# A helical minibinder for a Streptomyces WXG100 protein

The site on this WXG100 family type VII secretion target from Streptomyces is a long, mostly helical surface where hydrophobic side chains lie among charged ones. A binder has to cover the former while accommodating the latter.

Target sequence: MGGHDDEKLVDSPLYADLARLRQSVAGQQDHIAATLDRAASDMGGGGVWEGPVAKTFASEVEGRKGEVHRLAQEIVDAVDAVLSRTPEQVPLSQAQLYRRAV

The starting binder had 75 residues, with two helices joined by a loop: DRDRDRDRDDRDRDDRERERERRELRGIRDKIEKLQAELDKLIELFGKVKDDEELERKFKKLKEALREAFRAVFQ

The two are predicted to dock like this:
Amino acid sequence: MGGHDDEKLVDSPLYADLARLRQSVAGQQDHIAATLDRAASDMGGGGVWEGPVAKTFASEVEGRKGEVHRLAQEIVDAVDAVLSRTPEQVPLSQAQLYRRAV
Amino acid sequence: DRDRDRDRDDRDRDDRERERERRELRGIRDKIEKLQAELDKLIELFGKVKDDEELERKFKKLKEALREAFRAVFQ
């Protein structure tokens, strides 16, 4: 492993991995919300919807939808914060060290 | 020597930046684990009331996609 290749700039694998994670979380958030809305609509069309059991189920679904949304948003924001301090390109030697560490 | 003092200060700043980065990445890992736990709870909740194989399959696919994207960063 020569140290002289660290002057070449290559795409940062950390930056690429974080960007991919961000895209996956953001895309999953929309997909999850749509899936839950469809499932809730299907339940309203064919199930038992009266009384405390139905209200407890609906309340728990809404609570967990909110938690999923908040967590996904927090993850995206946290990844964006790290990305803002992560160079898009790094010396080759640094990119090679990243792959070994993980 | 005054030049050594500046070199030491740069090294200390780099160490603090790497430690902050590790702490931030661990925080992201913890939030992803919480998100996956919430998906598991939703799967369980709907499974008690509605036996919908398509819904379960969609949530499992979402969990796997998150796991794949996460693995590269946090192996």
């Amino acid at each position: 492993m020569g140290g002289h290749d660290d002057e070449k700039l290559v795409d940062s694998p950390l930056y690429a991995d974080l960007a991919r994670l961000r895209q996956s979380v953001a895309g999953q958030q929309d997909h999850i919300a749509a899936t839950l809305d469809r499932a809730a609509s299907d339940m309203g069309g064919g199930g038992v919807w009266e009384g405390p059991v139905a209200k407890t189920f609906a309340s728990e679904v809404e609570g967990r939808k909110g938690e999923v949304h908040r967590l996904a948003q927090e993850i995206v924001d946290a990844v964006d914060a790290v990305l803002s301090r992560t160079p898009e390109q790094v010396p080759l030697s640094q990119a090679q060290l990243y792959r070994r560490a993980v | 020597d005054r030049d050594r003092d500046r070199d030491r200060d740069d090294r200390d700043r780099d160490d603090r930046e790497r430690e902050r980065e590790r702490r931030e990445l661990r925080g992201i890992r913890d939030k992803i684990e919480k998100l996956q736990a919430e998906l598991d709870k939703l799967i369980e909740l709907f499974g008690k009331v509605k036996d919908d194989e398509e819904l379960e399959r969609k949530f499992k696919k979402l969990k796997e996609a998150l796991r794949e994207a996460f693995r590269a960063v946090f192996q």

All structures were predicted, and the effect of each change was inferred from those predictions rather than measured. Each design was made from, and compared with, the best design so far.

## The loop and its flanking helices

Computed V49K with D52F came out positive for binding. In the binder's loop, Val49 had rested against the target's Met43 and Phe57, while Asp52 had no steady partner. Phe52 now met both residues and the target's Trp49, which Lys49 also reached. An aromatic ring plausibly suited this hydrophobic patch better than a carboxylate, though neither change was tested alone. Both were carried forward.

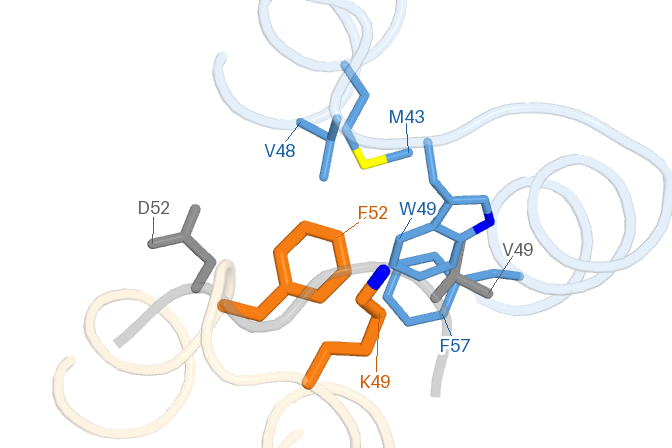
D52F and V49K by the target's Met43, Trp49 and Phe57, with the old binder laid onto the new pose (old side chains gray, new ones orange, target residues blue). The close-ups each come from a single predicted structure, whose polar contacts are dashed; the text follows the consensus of the predictions, so the two can differ.

The L42F and A72Y changes seemed to hurt predicted binding. The binder's Leu42 had lain against the target's Arg64, and Phe42 added Leu36, Val61 and Val68. Tyr72, like the alanine before it, only grazed the target. The added contacts did not explain the decline.

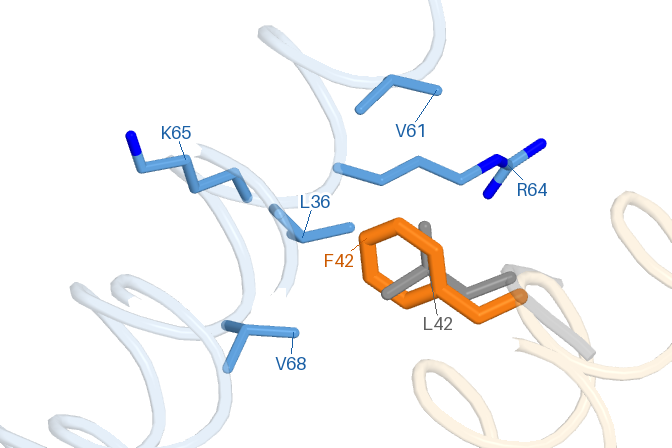
L42F among the target's Leu36, Val61, Arg64 and Val68.

The E24F, L62M design was predicted to be strongly affinity-lowering. Phe24 stayed against the target's Val82 and Arg85 but could not form Glu24's salt bridge to the arginine. Met62 extended the leucine's contact with the target's His31 to Gln28 and Ile32. Losing the charge pair was the more apparent cost.

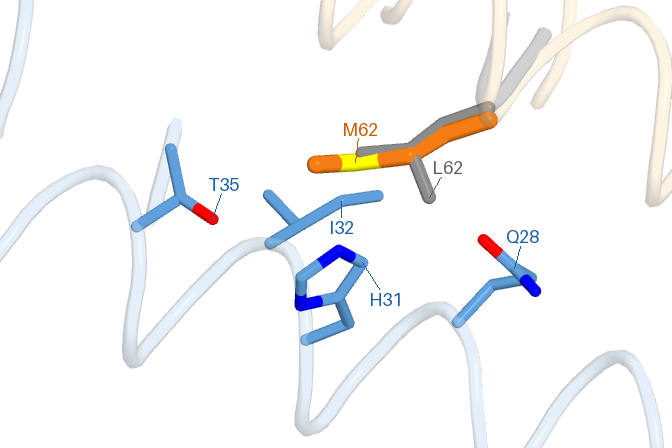
L62M beside the target's Gln28, His31 and Ile32.

Computed L35R with L42W was strongly negative for binding. The binder's Leu35 had nestled among the target's Val68, Leu71 and Ile75, a poor environment for a charge. The binder adopted a different pose, with Arg35 near the target's like-charged Arg20, and Trp42 far from Arg64, against Leu14, Asp17, Leu18 and Leu21. The original arrangement apparently could not accommodate this pair.

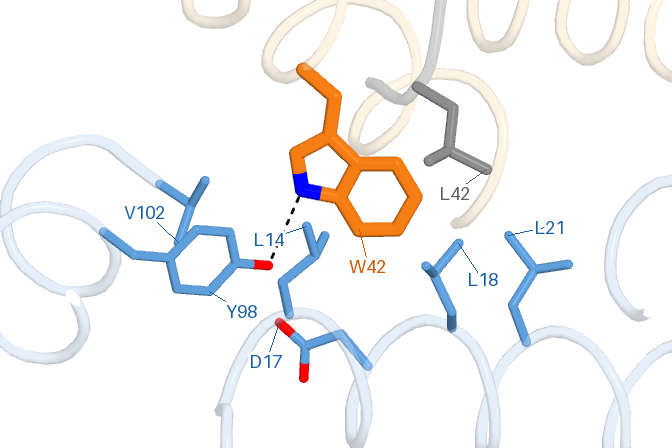
L42W near the target's Leu14, Asp17, Leu18 and Leu21, with the old binder laid onto the new pose.

## The ends and middle of the site

The K34R and V73K changes seemed to hurt badly in the prediction. Arg34 kept the lysine's contact with the target's Leu71. Val73 had covered the target's Asp17, Leu18 and Leu21, whereas Lys73 only brushed Leu14 and Tyr98. The pose shifted, and the binder's Phe52 left the target's Met43 and Phe57. Removing a hydrophobic anchor at one end may have unsettled the other.

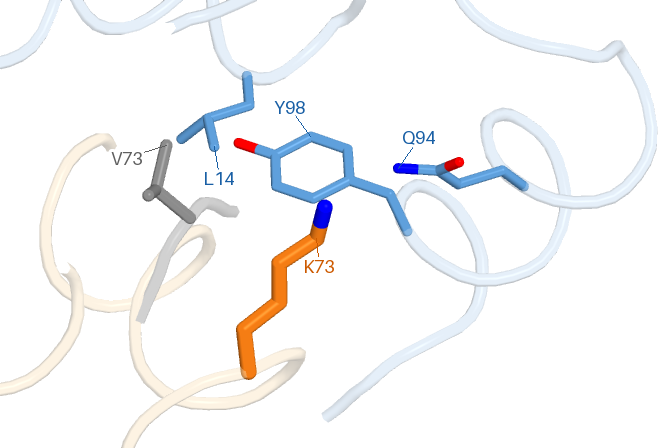
V73K near the target's Leu14 and Tyr98, with the old binder laid onto the new pose.

Combining E21D with K31F sharply lowered predicted affinity. The binder's Glu21 had only skimmed the target's Leu14, while Lys31 had lain along Glu74 and Ile75, where its long chain and positive tip suited a mixed surface. A rigid ring might have fitted less well, but the complex could not be modelled reliably, leaving the cause uncertain.

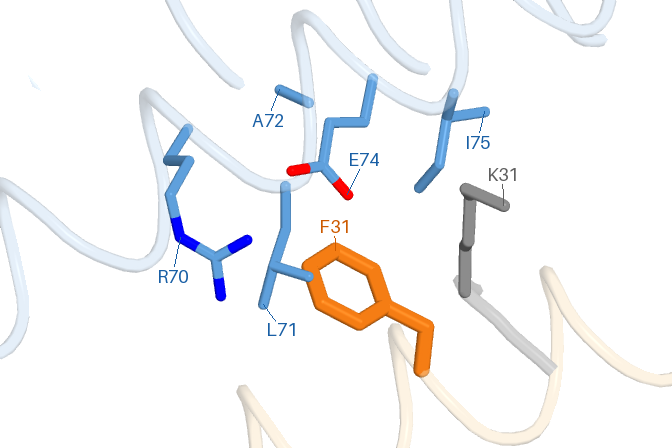
K31F near the target's Glu74 and Ile75, with the variant laid onto the earlier design's pose.

Computed L35V with L45V was strongly negative for binding. Val35 retained the target's Leu71 but lost the leucine's reach to Val68 and Ile75. Val45 kept its predecessor's partners, the target's Phe57 and Glu60. The shorter side chain probably underfilled the space at position 35, and valine also favors helices less than leucine does.

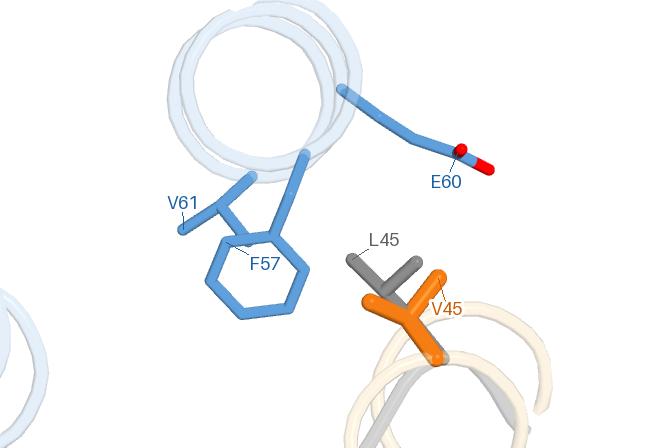
L45V beside the target's Phe57, Glu60 and Val61.

The E24S and A69T changes seemed to do little to predicted binding. The binder's Ser24 gave up the glutamate's contact with the target's Val82 and replaced the salt bridge to Arg85 with a hydrogen bond. Thr69 kept the alanine's contact with the target's Leu21 and added a hydrogen bond to the target's Ser24. Gains may have offset losses, and neither change was kept.

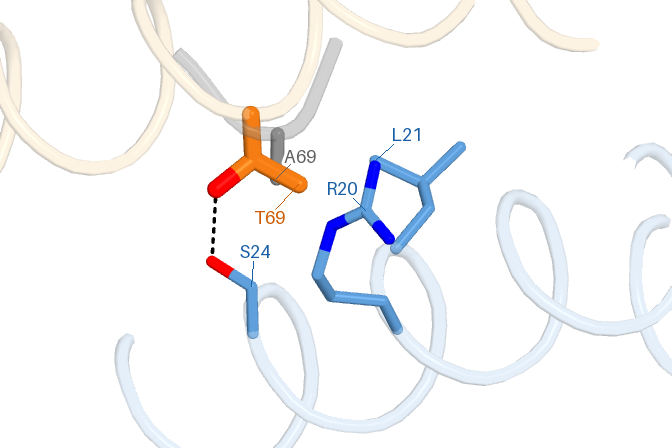
A69T beside the target's Leu21 and Ser24.

The D1S, L39F design was modelled as affinity-enhancing. Neither residue at the binder's first position made steady contact with the target. Leu39 had touched the target's Ile32, and Phe39 reached Val68 as well, linking hydrophobic residues on two target helices. This made the ring the likelier contributor, although it was not isolated. Both changes were carried forward.

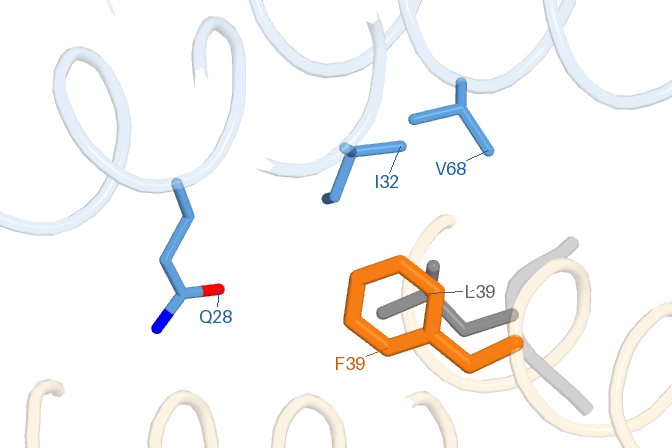
L39F with the target's Gln28, Ile32 and Val68.

## Charged edges and the second helix

Computed E21M with K41E was strongly negative for binding. The binder's Met21 found the target's Val82, whereas Glu21 had merely brushed Leu14 and Thr86. Lys41 had sat close to the target's like-charged Arg64, and Glu41 turned that encounter into a salt bridge but also came near the target's Glu60. One repulsion may have replaced another, though that hardly explained so large a drop.

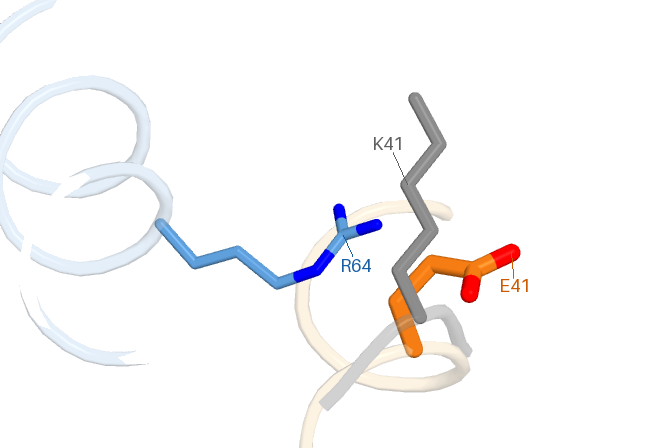
K41E next to the target's Arg64.

The L55R and V73H changes seemed to hurt in the model. The binder's Arg55 traded the leucine's contact with the target's Ala39 for a salt bridge to Asp42, close to the like-charged Arg38. His73 lost the valine's hold on the target's Leu18 and Leu21. Like lysine earlier, a polar residue appeared to be a poor substitute beside these leucines.

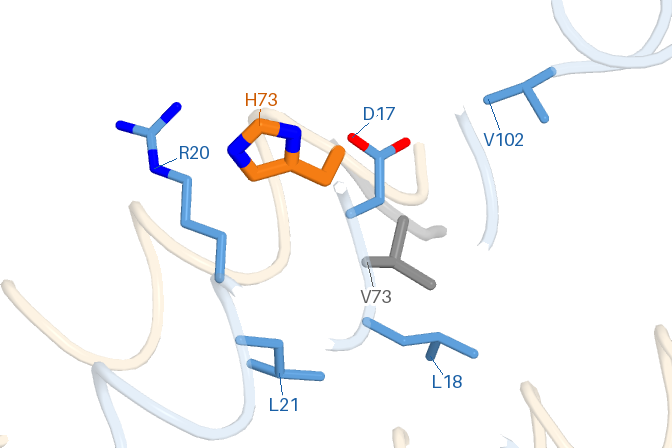
V73H near the target's Asp17, Leu18, Leu21 and Val102.

The R18Q, F59A design was predicted to be roughly affinity-preserving. The binder's position 18 had no steady partner before or after. Phe59 had covered the target's Ile32 and Leu36, while Ala59 only grazed Ile32. Losing the ring cost surprisingly little, perhaps because the binder's Leu62 and Leu66 gained contacts with the target's His31 and Val25. Neither change was retained.

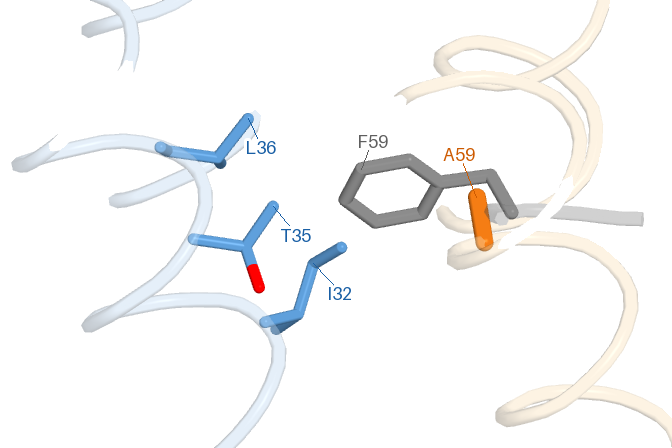
F59A opposite the target's Ile32, Thr35 and Leu36.

## The first helix, from Arg64 to Arg85 of the target

Computed L35F with L42Y was strongly negative for binding. The binder's Phe35 kept the leucine's partners and added the target's Ala72. Tyr42 kept the target's Leu36 and Arg64, added Val68, and hydrogen-bonded to the backbone of Val61, Arg64 and Lys65. These richer contacts did not account for the result, though the rings may have crowded the center of the interface.

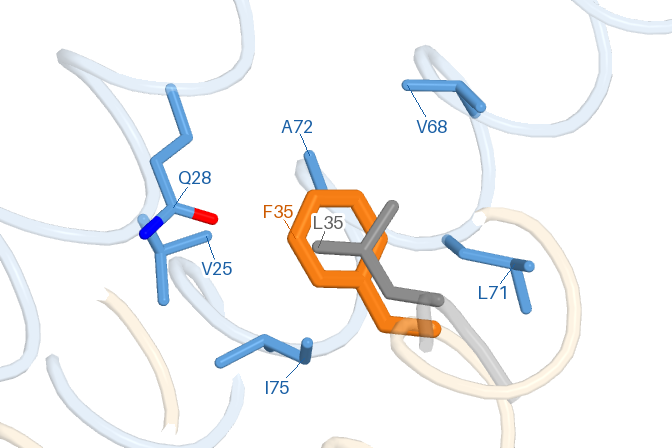
L35F among the target's Val68, Leu71, Ala72 and Ile75.

The L42A and K49R changes seemed to hurt predicted binding severely. Ala42 lost the target's Leu36 and scarcely reached Arg64, and the binder's Phe46 came away from the target's Phe57. Arg49 touched the target's Trp49, where Lys49 had by then lacked a steady contact. That gain apparently could not make up for a gap at position 42.

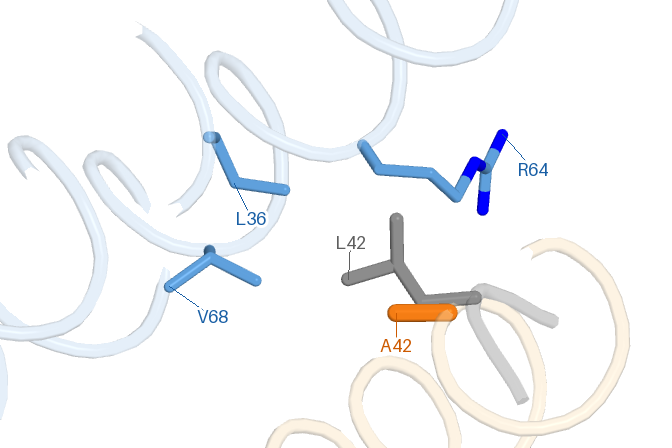
L42A facing the target's Leu36, Arg64 and Val68.

The E24Q, L42V design was also modelled as strongly affinity-lowering. The binder's Gln24 kept the target's Val82 but lost the salt bridge to Arg85. Val42 kept the target's Arg64 but fell short of Leu36. Either the missing charge or the shorter side chain could have been responsible.

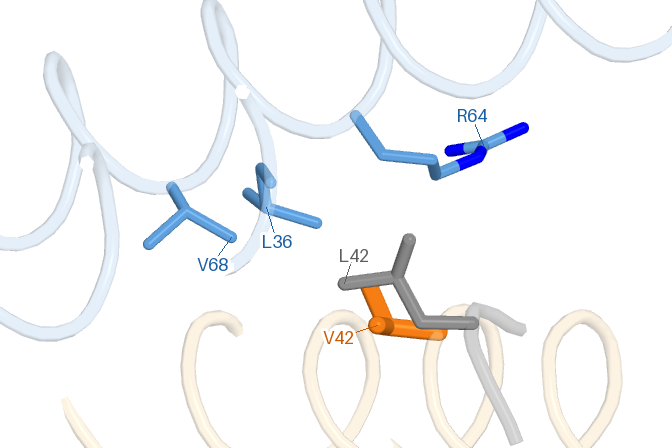
L42V facing the target's Leu36, Arg64 and Val68.

Computed E24V with I28M was strongly negative for binding, and no dependable pose emerged. The binder's Glu24 had paired with the target's Arg85, and Ile28 had fitted against Ala78 and Val79. Valine offers arginine no polar partner, and methionine is more flexible than isoleucine, but any explanation remained tentative.

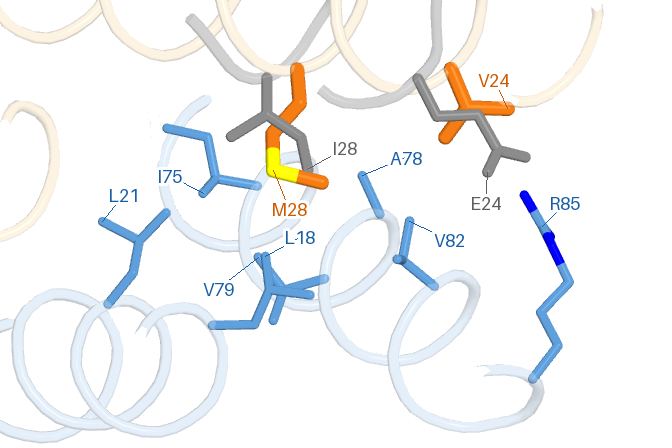
I28M and E24V with the target's Ala78, Val79, Val82 and Arg85.

## The second helix, from Val25 to Ala39 of the target

The L55M and L66S changes seemed to hurt considerably in the prediction. The binder's Met55 kept the target's Ala39 and added Thr35. Leu66 had lightly touched the target's Val25, and Ser66 brushed Gln28 instead. Elsewhere, the binder's Phe39 lost the target's Val68, and Leu42 lost Leu36. The small polar serine may have weakened the packing that supported these residues.

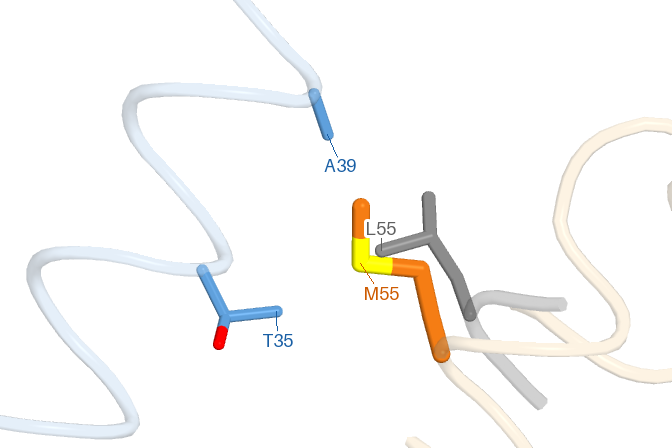
L55M beside the target's Thr35 and Ala39.

The K61Q, L62F design was predicted to be affinity-enhancing. The binder's position 61 made no steady contact either way. Leu62 had touched only the target's Ile32, whereas Phe62 spanned Gln28, His31 and Ile32, although the binder's Leu42 lost the target's Leu36. A flat ring plausibly suited this partly polar surface. Methionine had reached the same residues in a design that fared far worse, but alongside E24F, so the two could not be compared directly. Both changes were kept.

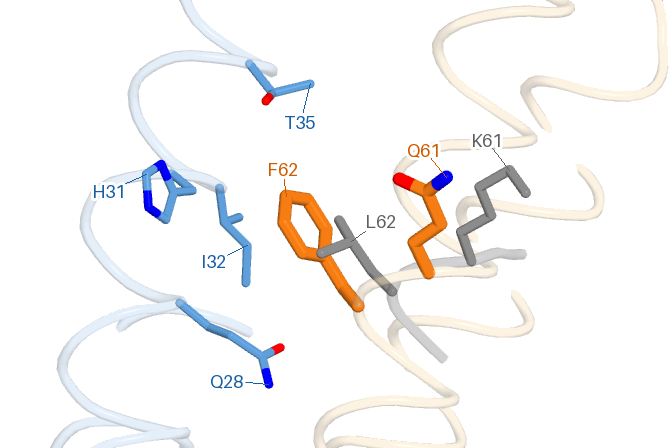
L62F and K61Q, shown with the target's Gln28, His31, Ile32 and Thr35.

## The assembled interface

This last design was the best overall, with a confidently modelled interface and far better predicted binding than the start. It carried D1S, L39F, V49K, D52F, K61Q and L62F.

Final sequence: SRDRDRDRDDRDRDDRERERERRELRGIRDKIEKLQAEFDKLIELFGKKKDFEELERKFKQFKEALREAFRAVFQ

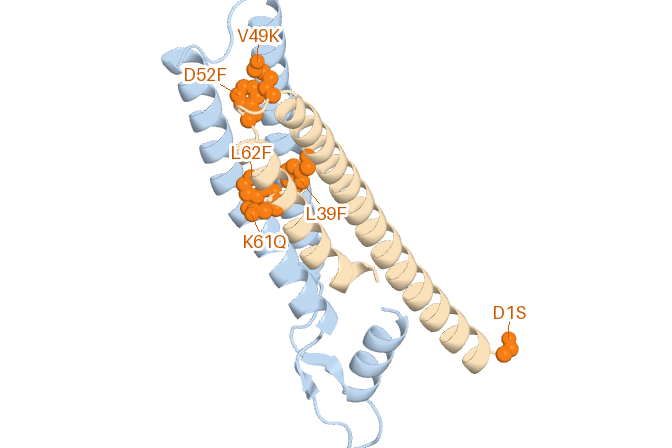
The final complex, with the target pale blue, the binder pale orange and the side chains that differ from the start as orange spheres.

## What the target wants from a binder

The predictions favored an aliphatic core extended by phenylalanines at binder positions 39 (facing the target's Ile32 and Val68), 52 (Met43, Trp49 and Phe57) and 62 (Gln28, His31 and Ile32). Every design changed two residues, so these preferences remained inferences.

In the core, they favored leucine at binder position 35, against the target's Val68, Leu71 and Ile75, and at position 42, beside Arg64. Every design with a larger or smaller replacement at either position fared worse. The binder's Ile28, Lys31, Ile32, Leu45, Phe46 and Leu55 also lined the final interface, while Phe59 appeared replaceable.

Toward one end, the predictions favored a small hydrophobic residue such as valine at binder position 73, by the target's Leu18. They also favored a polar partner for the target's Arg85 at position 24: glutamate, or possibly serine, which was tolerated alongside A69T.

They argued against charged or polar side chains at binder positions 35, 66 and 73, and against treating an extra contact or salt bridge as an improvement in itself.